# Mutating a nanobody against an ankyrin repeat protein

The starting design is a nanobody that lays all three CDR loops against an ankyrin repeat domain-containing protein from Thiolapillus sp. Every structure and binding outcome here is computed, not measured.

Target sequence: MNDLKKLFEQAVEGNLPPDFDQWGLKDDWGSSVAHVAAKHGHLPPEFDQWGIMNDEGWTVAHSAAFHGHLPPDFDRWDLKDIAEWSVRDIYDLWKKNADKMKGE

Starting nanobody: QVQLVESGGGLVQAGGSLRLSCAASGFTFPPAIVAWYRQAPGKEREWVAAIRTDNGETKYADSVKGRFTISRDNAKNTVYLQMNSLKPEDTAVYYCYVLAYDKYWGQGTQVTVSA

Predicted complex (target, then binder):
Amino acid sequence: MNDLKKLFEQAVEGNLPPDFDQWGLKDDWGSSVAHVAAKHGHLPPEFDQWGIMNDEGWTVAHSAAFHGHLPPDFDRWDLKDIAEWSVRDIYDLWKKNADKMKGE
Amino acid sequence: QVQLVESGGGLVQAGGSLRLSCAASGFTFPPAIVAWYRQAPGKEREWVAAIRTDNGETKYADSVKGRFTISRDNAKNTVYLQMNSLKPEDTAVYYCYVLAYDKYWGQGTQVTVSA
């Protein structure tokens, strides 16, 4: 198992070292460590590198928004993906899907 | 199980028109972002157009603005791509992409524009 694969497994599991700082490292599929951590709700409270882009054209903030893991004090709402959708647009989509699931 | 069925591809002369359809089953619109991507031989897949099905907001790549129109029929769970003034460089496999609870891809429909 190479070191990069282990880092991505740690990002999935929430086990990255406390002083980890290489958030922009990408796997062979173009996803960064930060994007994977954001997807799984494991970004640290002090994380601030919301603008890192993956090869899909999303910022880290878009990934967090789509998976419902934006922090309560988040303020980078106007970041845009490749199709010019804002983080606010993706958050609203997530919230409406979440609300739809509750009403079912 | 979520399924996406694209249709409407084919062969057309330059300057002609086609309408692509993407019909979804296994979940209902809205809310979703539905997009079209295309991939020409030997090239990477590129984004073409998108629509937000709950409010109708649309986005277009610069290469298709004014020629392509994306639209929705939520009652039929279907999104359309009207392609006018087609050019040979529009030749590609066109894929429907749905962003909803998860991310879903269709299998693609071939569009061929002859000179």

Numbering is sequential along each chain, not by an antibody scheme, and residues belong to the nanobody unless marked as the target's. CDR1 lies along target K96, N97 and K100. I33 and CDR2 gather around target W85 and L93, while CDR3 covers target W58 and F66 and pairs K103 with target E56. Each mutant is made from the template, the best design so far.

## T28→D + I33→T + R52→Y

How do these CDR1 and CDR2 mutations fare?

They are predicted to weaken binding greatly. T28 hydrogen-bonds to target K100, I33 and R52 cover target W85 and L93, and R52 forms a salt bridge with target D92. The mutant cannot be placed reliably, though small, polar threonine plausibly suits that hydrophobic patch poorly.

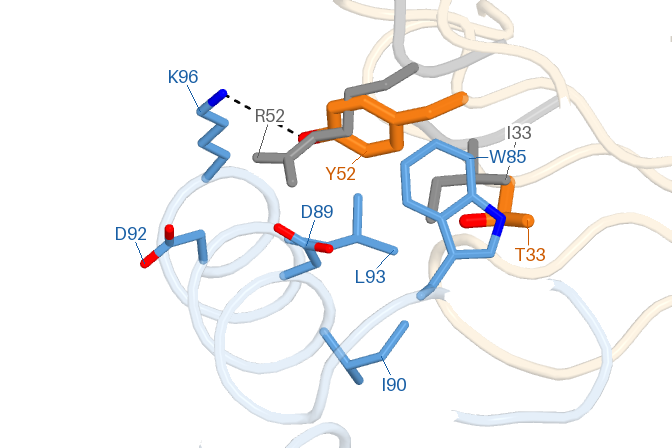
R52→Y and I33→T near target W85, D92 and L93, with old side chains gray, new ones orange and target residues blue. Each close-up shows one of several predicted models, with close polar atoms joined by dashes; a bond that most other predictions lack is treated as absent in the text.

## K59→N + L99→F

What follows from a shorter residue at 59 and a ring at 99?

Predicted binding weakens sharply. N59 contacts target A83 in place of target E84 and W85. F99 keeps target W58 and F66 but loses target L93. R52 also loses its bonds to target D89 and D92, suggesting that the disturbance spreads.

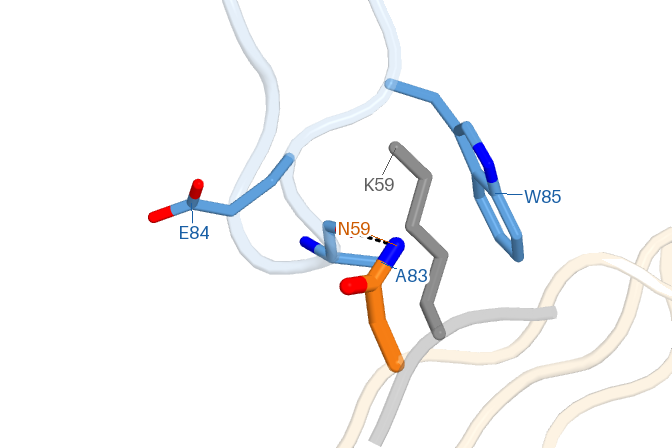
K59→N beside target A83, E84 and W85.

## I51→L + E57→P + Y101→K

What does this trio do?

It is predicted to weaken binding considerably. Position 51 stays peripheral, but P57 largely lets go of target W85, and K101 lacks the tyrosine's fit against target N97 and M101. CDR1 also loses backbone bonds to target K100, so several losses may add up.

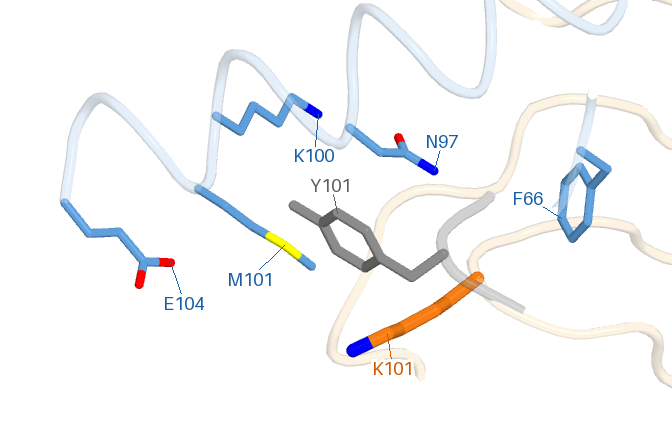
Y101→K near target N97, K100 and M101.

## P31→I + A32→N + L99→R

What happens when CDR1 changes and position 99 takes a charge?

Binding is predicted to strengthen, and this mutant becomes the template. The pose shifts: I31 gives up proline's contacts with target K96 and N97, and CDR1's bonds to target K100 disappear. In exchange, N32 meets target F66 and hydrogen-bonds to target N97, where alanine offered little.

R99 still lies against target W58 and F66, as arginine's flat, charged tip often does with aromatic rings, but leaves target L93. Framework Y37 and W47 gain target E56 and I82, respectively. No single mutation can claim the gain.

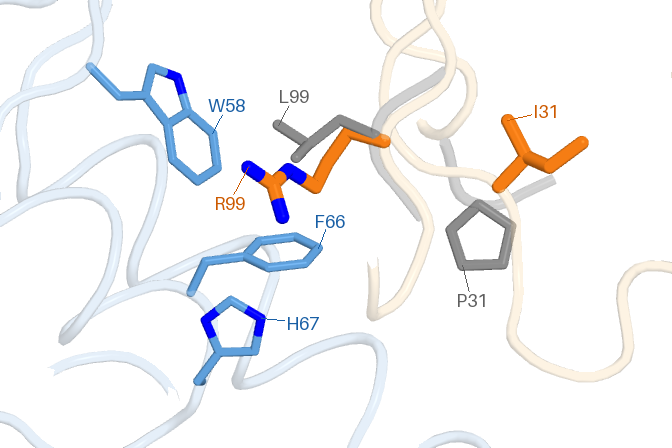
L99→R and P31→I with target W58, F66 and H67, the old binder laid onto the new pose.

## N32→Y + A100→D

How does the template respond to this tyrosine and aspartate?

Its modelled binding weakens. Y32 drops the asparagine's contacts, and R99 leaves target F66. Unlike alanine, D100 reaches target W58 and hydrogen-bonds to target H67, but it sits near target E56, where like charges may repel.

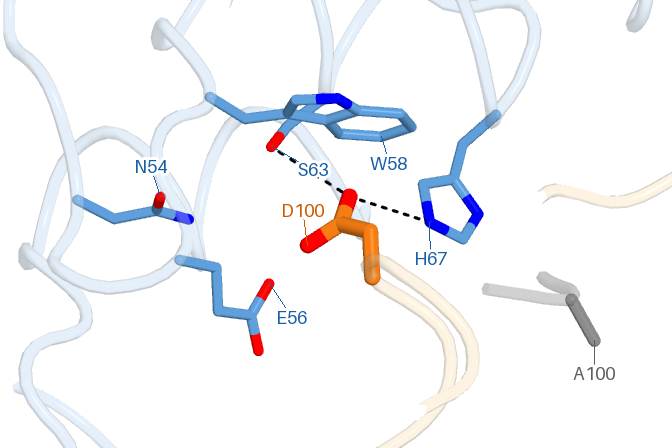
A100→D near target E56, W58 and H67, the old binder laid onto the new pose.

## P30→G + D102→E

What comes of a glycine in CDR1 and a longer acid in CDR3?

The pair is predicted to weaken binding. E102 preserves the salt bridge to target K39, and position 30 makes little contact either way. Glycine may loosen the loop: I31 gains contacts while N32 loses target F66 and N97.

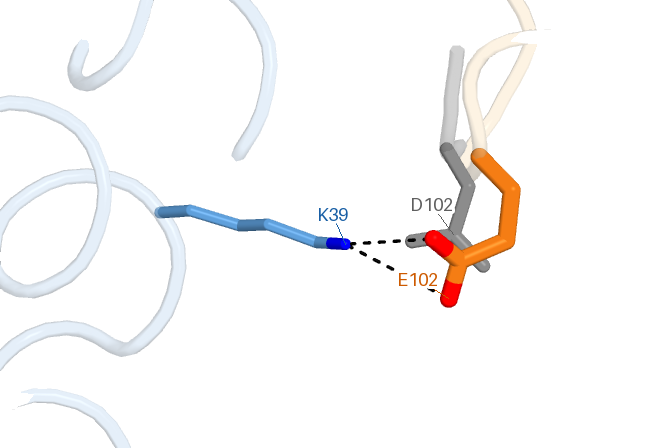
D102→E beside target K39.

## P30→I + E57→R + K103→T

Which way does one mutation in each CDR move binding?

Much weaker binding is predicted. P30 only grazes the target, but E57 hydrogen-bonds to target W85, and K103 bonds to target S31 and E56. Reversing one charge and removing the other may undo those links, though no dependable pose emerges to show it.

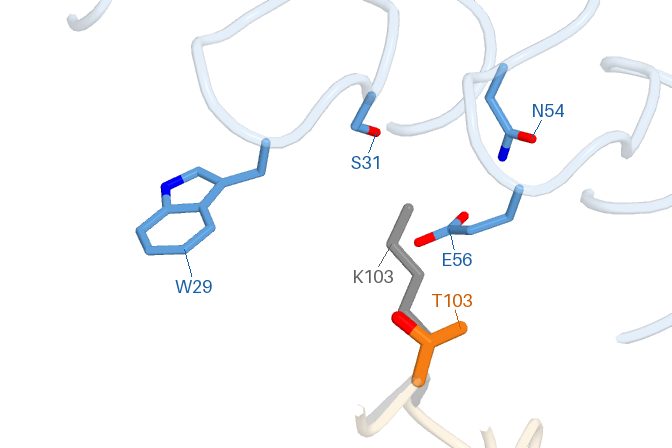
K103→T near target W29, S31 and E56.

## N32→Q + D54→S + D102→Q

What if these polar residues become other polar residues?

Binding is expected to weaken severely. N32 bonds to target N97, while D54 and D102 pair with target K96 and K39. The new contacts are uncertain, but neutral side chains cannot form either salt bridge, a likely cost.

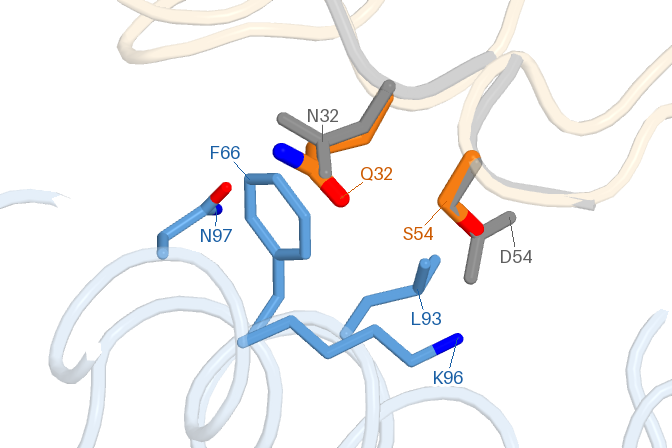
N32→Q and D54→S near target F66, K96 and N97, the mutant laid onto the template's pose.

## N32→M + A100→L

How do two larger hydrophobic residues fare?

They are predicted to weaken binding markedly. M32 loses the asparagine's hold on target F66 and N97, and L100, like alanine, only brushes target F66. D54 also loses packing against target L93 and K96. The added bulk apparently finds nothing to fill.

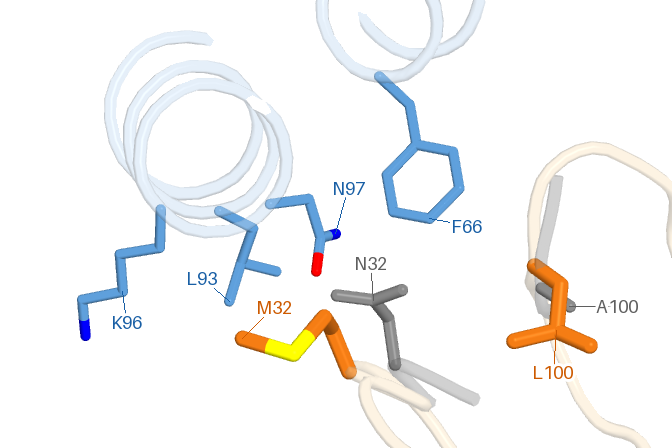
N32→M and A100→L with target F66, L93 and N97.

## K59→F + R99→V + A100→I

What results from making these three positions more hydrophobic?

Computed binding weakens steeply. In the template, K59 rests against target A83 and W85, R99 covers target W58 and F66, and A100 contributes little. The mutant has no trustworthy pose; valine may be too short for the aromatic patch.

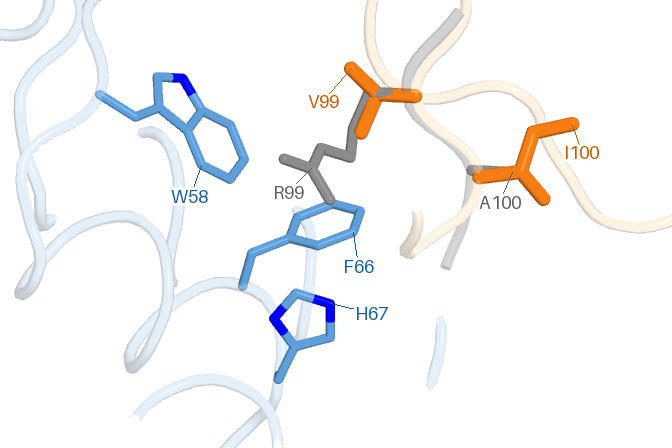
R99→V and A100→I near target W58, F66 and H67, the mutant laid onto the template's pose.

## N32→Y + R52→I

What does tyrosine at 32 do alongside isoleucine at 52?

The combination is predicted to strengthen binding and becomes the template. I52 keeps arginine's contacts with target W85 and L93 without holding a positive charge near target K96, which may relieve repulsion. Y32 only skims target F66 and D54 loses some packing, but F29 now meets target F66, and P30 reaches target K100 and M101. N32→Y also appears in an earlier, unfavorable mutant, so its own contribution is unclear.

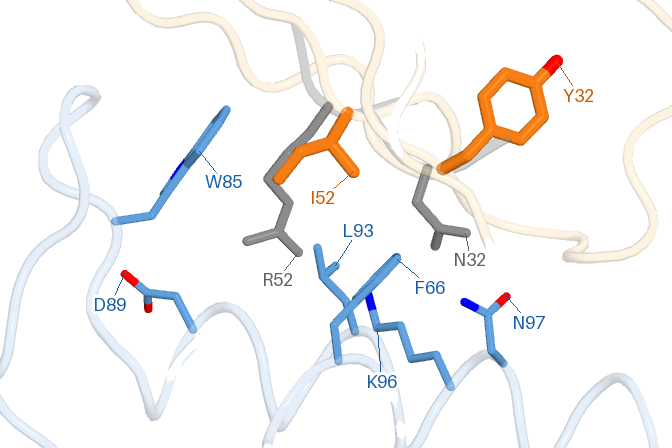
R52→I and N32→Y among target F66, W85, L93 and K96.

## I52→V + R99→T

What happens when both side chains shrink?

The prediction is for far weaker binding. I52 covers target W85 and L93, and R99 covers target W58 and F66. Shorter replacements may fail to reach these patches, although the mutant's placement is too uncertain to tell.

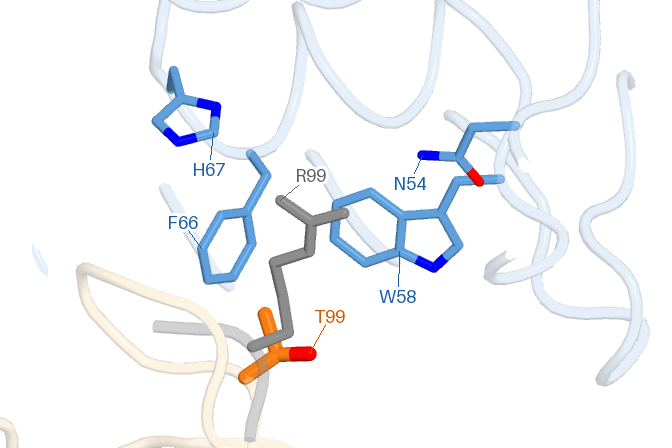
R99→T near target W58, F66 and H67.

## D54→M + K103→T

What is the effect of neutralizing an acid and a base?

Binding is predicted to weaken greatly. M54 gives up the salt bridge to target K96, and T103 loses the bonds to target E56 and S31. Y32 gains contacts as F29 loses them, which seemingly does not offset the missing charge pairs.

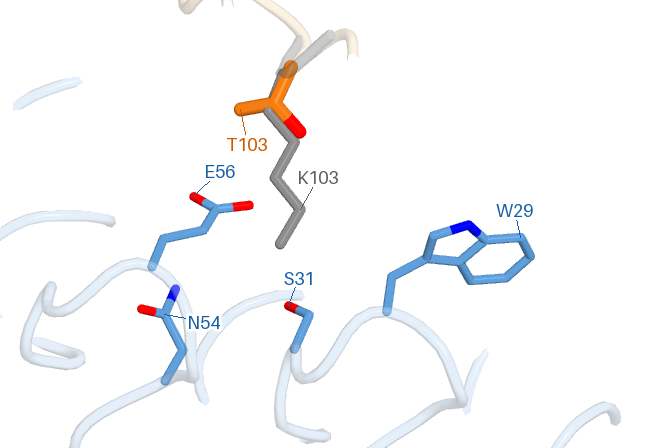
K103→T beside target S31, N54 and E56.

## P30→Y + D102→F

How do aromatic rings fare at these positions?

Predicted binding is much weaker. Y30 keeps proline's contact with target M101 but not target K100, and F102 cannot form the salt bridge to target K39. F29 also loses target N97 and M101, suggesting that CDR1 is disturbed.

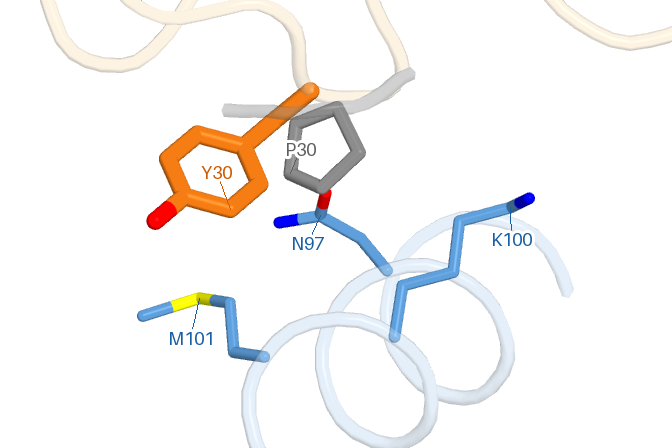
P30→Y near target N97, K100 and M101.

## F29→I + I31→L

What follows from swapping hydrophobic residues within CDR1?

The swaps are predicted to weaken binding substantially. F29 spans target F66, N97 and M101, while I31 lies along target K96, N97 and K100. Their replacements keep almost none of this, so shape appears to matter beyond hydrophobicity.

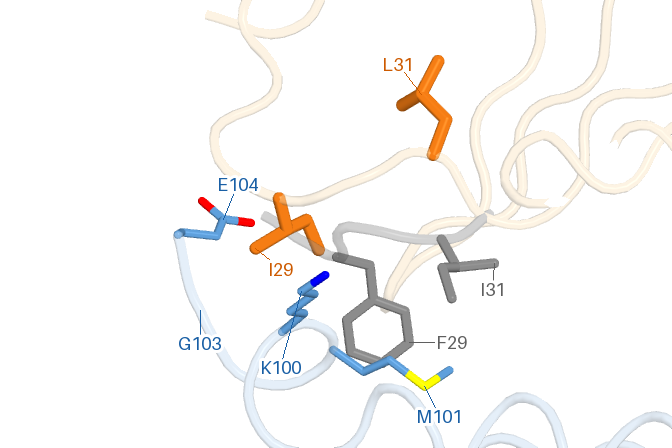
I31→L and F29→I near target K100 and M101, the old binder laid onto the new pose.

## D102→Q + K103→Y

What if CDR3 trades its neighboring charges for neutral residues?

Modelled binding weakens. Q102 holds target K39 by a hydrogen bond instead of a salt bridge. Y103 leaves target S31 and E56 for target K39, F66 and H67, while R99 loses target F66. The new contacts may compensate only in part.

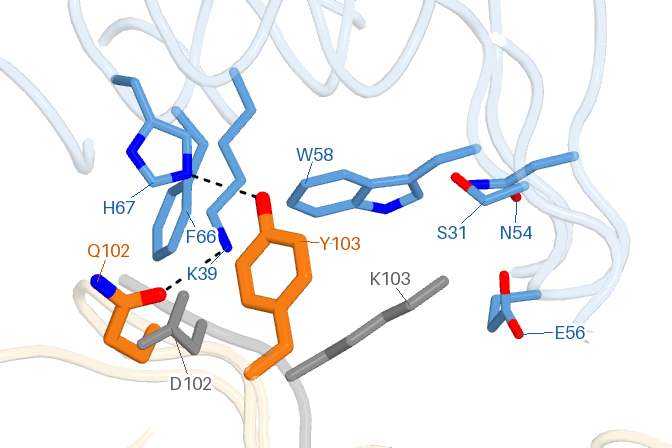
K103→Y and D102→Q among target K39, E56, F66 and H67.

## I31→Y + E57→M + R99→W

How does the interface take two aromatics and a methionine?

Binding is predicted to weaken sharply. Y31 keeps isoleucine's contacts and adds target L93, and W99 likewise adds target S63 and H67. M57 stays against target W85 but loses the hydrogen bond. These contacts do not readily explain so large a drop.

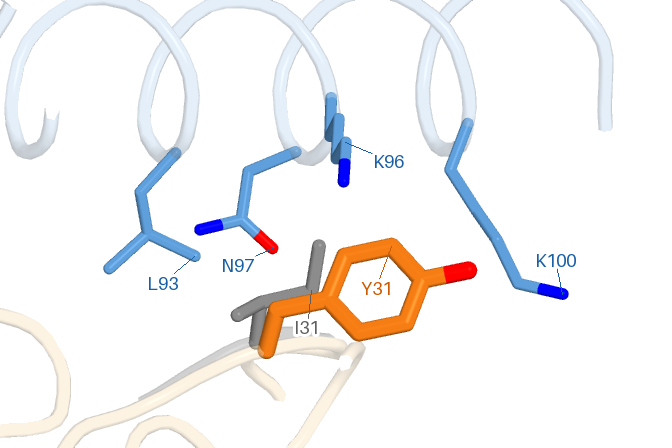
I31→Y beside target L93, K96, N97 and K100.

## Y32→D + I52→L + D54→E

What does a new acid do alongside two conservative mutations?

Together they greatly weaken predicted binding. D32 engages target F66 and N97, and L52 retains target W85 and L93. However, E54 meets target K96 without a salt bridge, F29 loses target F66 and N97, and P30 loses target K100. Position 32 may compete with F29 for the same surface.

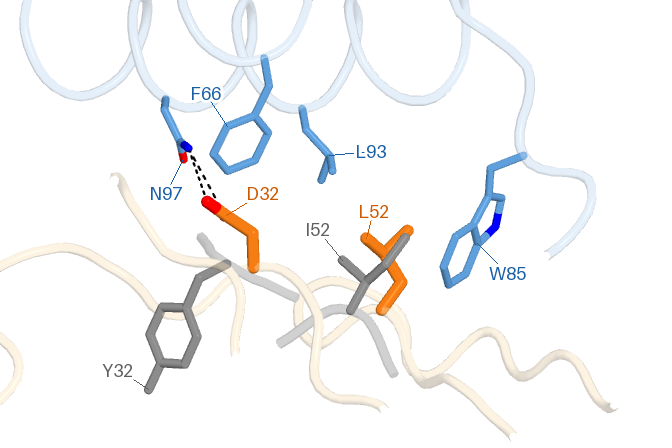
I52→L and Y32→D with target F66, W85, L93 and N97.

## A100→T + Y101→R

What comes of changing the middle of CDR3?

The mutant is expected to bind more weakly. T100 remains as peripheral as alanine. R101 keeps the backbone hydrogen bond to target H67 but loses the tyrosine's packing against target K39 and H67, the likelier cost.

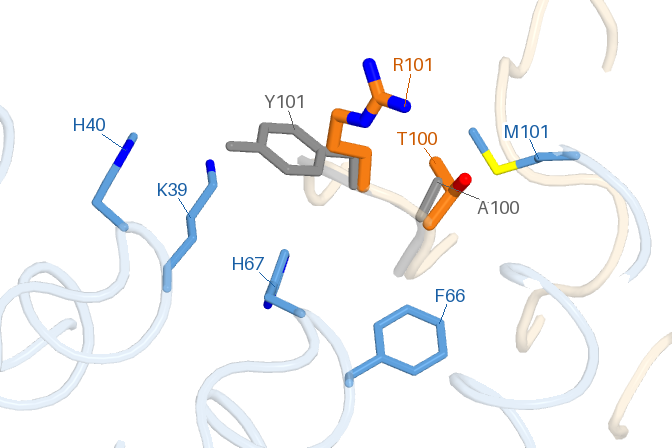
Y101→R and A100→T near target K39, F66 and H67.

## The resulting design

The best design carries P31→I + A32→Y + R52→I + L99→R, with position 32 passing through asparagine. It is predicted to bind far more strongly than the start, and its interface is modelled with confidence.

Final sequence: QVQLVESGGGLVQAGGSLRLSCAASGFTFPIYIVAWYRQAPGKEREWVAAIITDNGETKYADSVKGRFTISRDNAKNTVYLQMNSLKPEDTAVYYCYVRAYDKYWGQGTQVTVSA

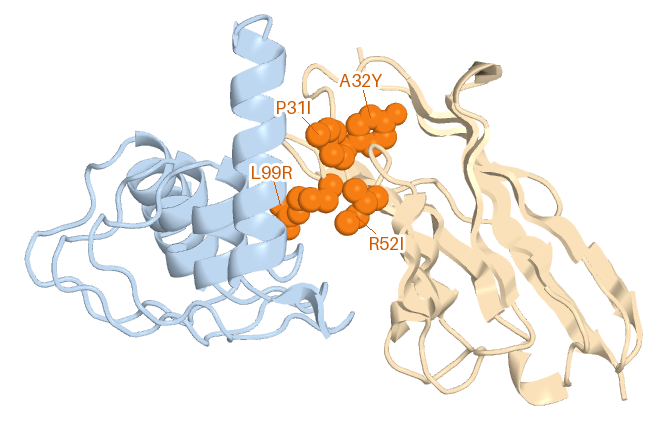
The whole complex, with the target pale blue, the nanobody pale orange and the side chains that differ from the start as orange spheres.

## What this target wants

The predictions favor close coverage of two hydrophobic patches. Branched I33 and I52 suit target W85 and L93, with A50, E57 and K59 also surrounding the tryptophan. Long R99 suits target W58 and F66; mutants shortening it or installing tryptophan fare poorly. Along the target helix from K96 to M101, the favored CDR1 offers aromatic F29, rigid P30 and branched I31.

Around these patches, the models prefer complementary charges: D54 for target K96, D102 for target K39, and K103 with framework R45 for target E56. Y101 supplies a ring against target K39 and H67, while framework Y37 and W47 extend the interface.

The predictions argue against neutralizing those salt bridges, placing like charges together, or assuming that extra bulk or a similar side chain is harmless. Because every mutant combines mutations, each single-position preference remains an inference.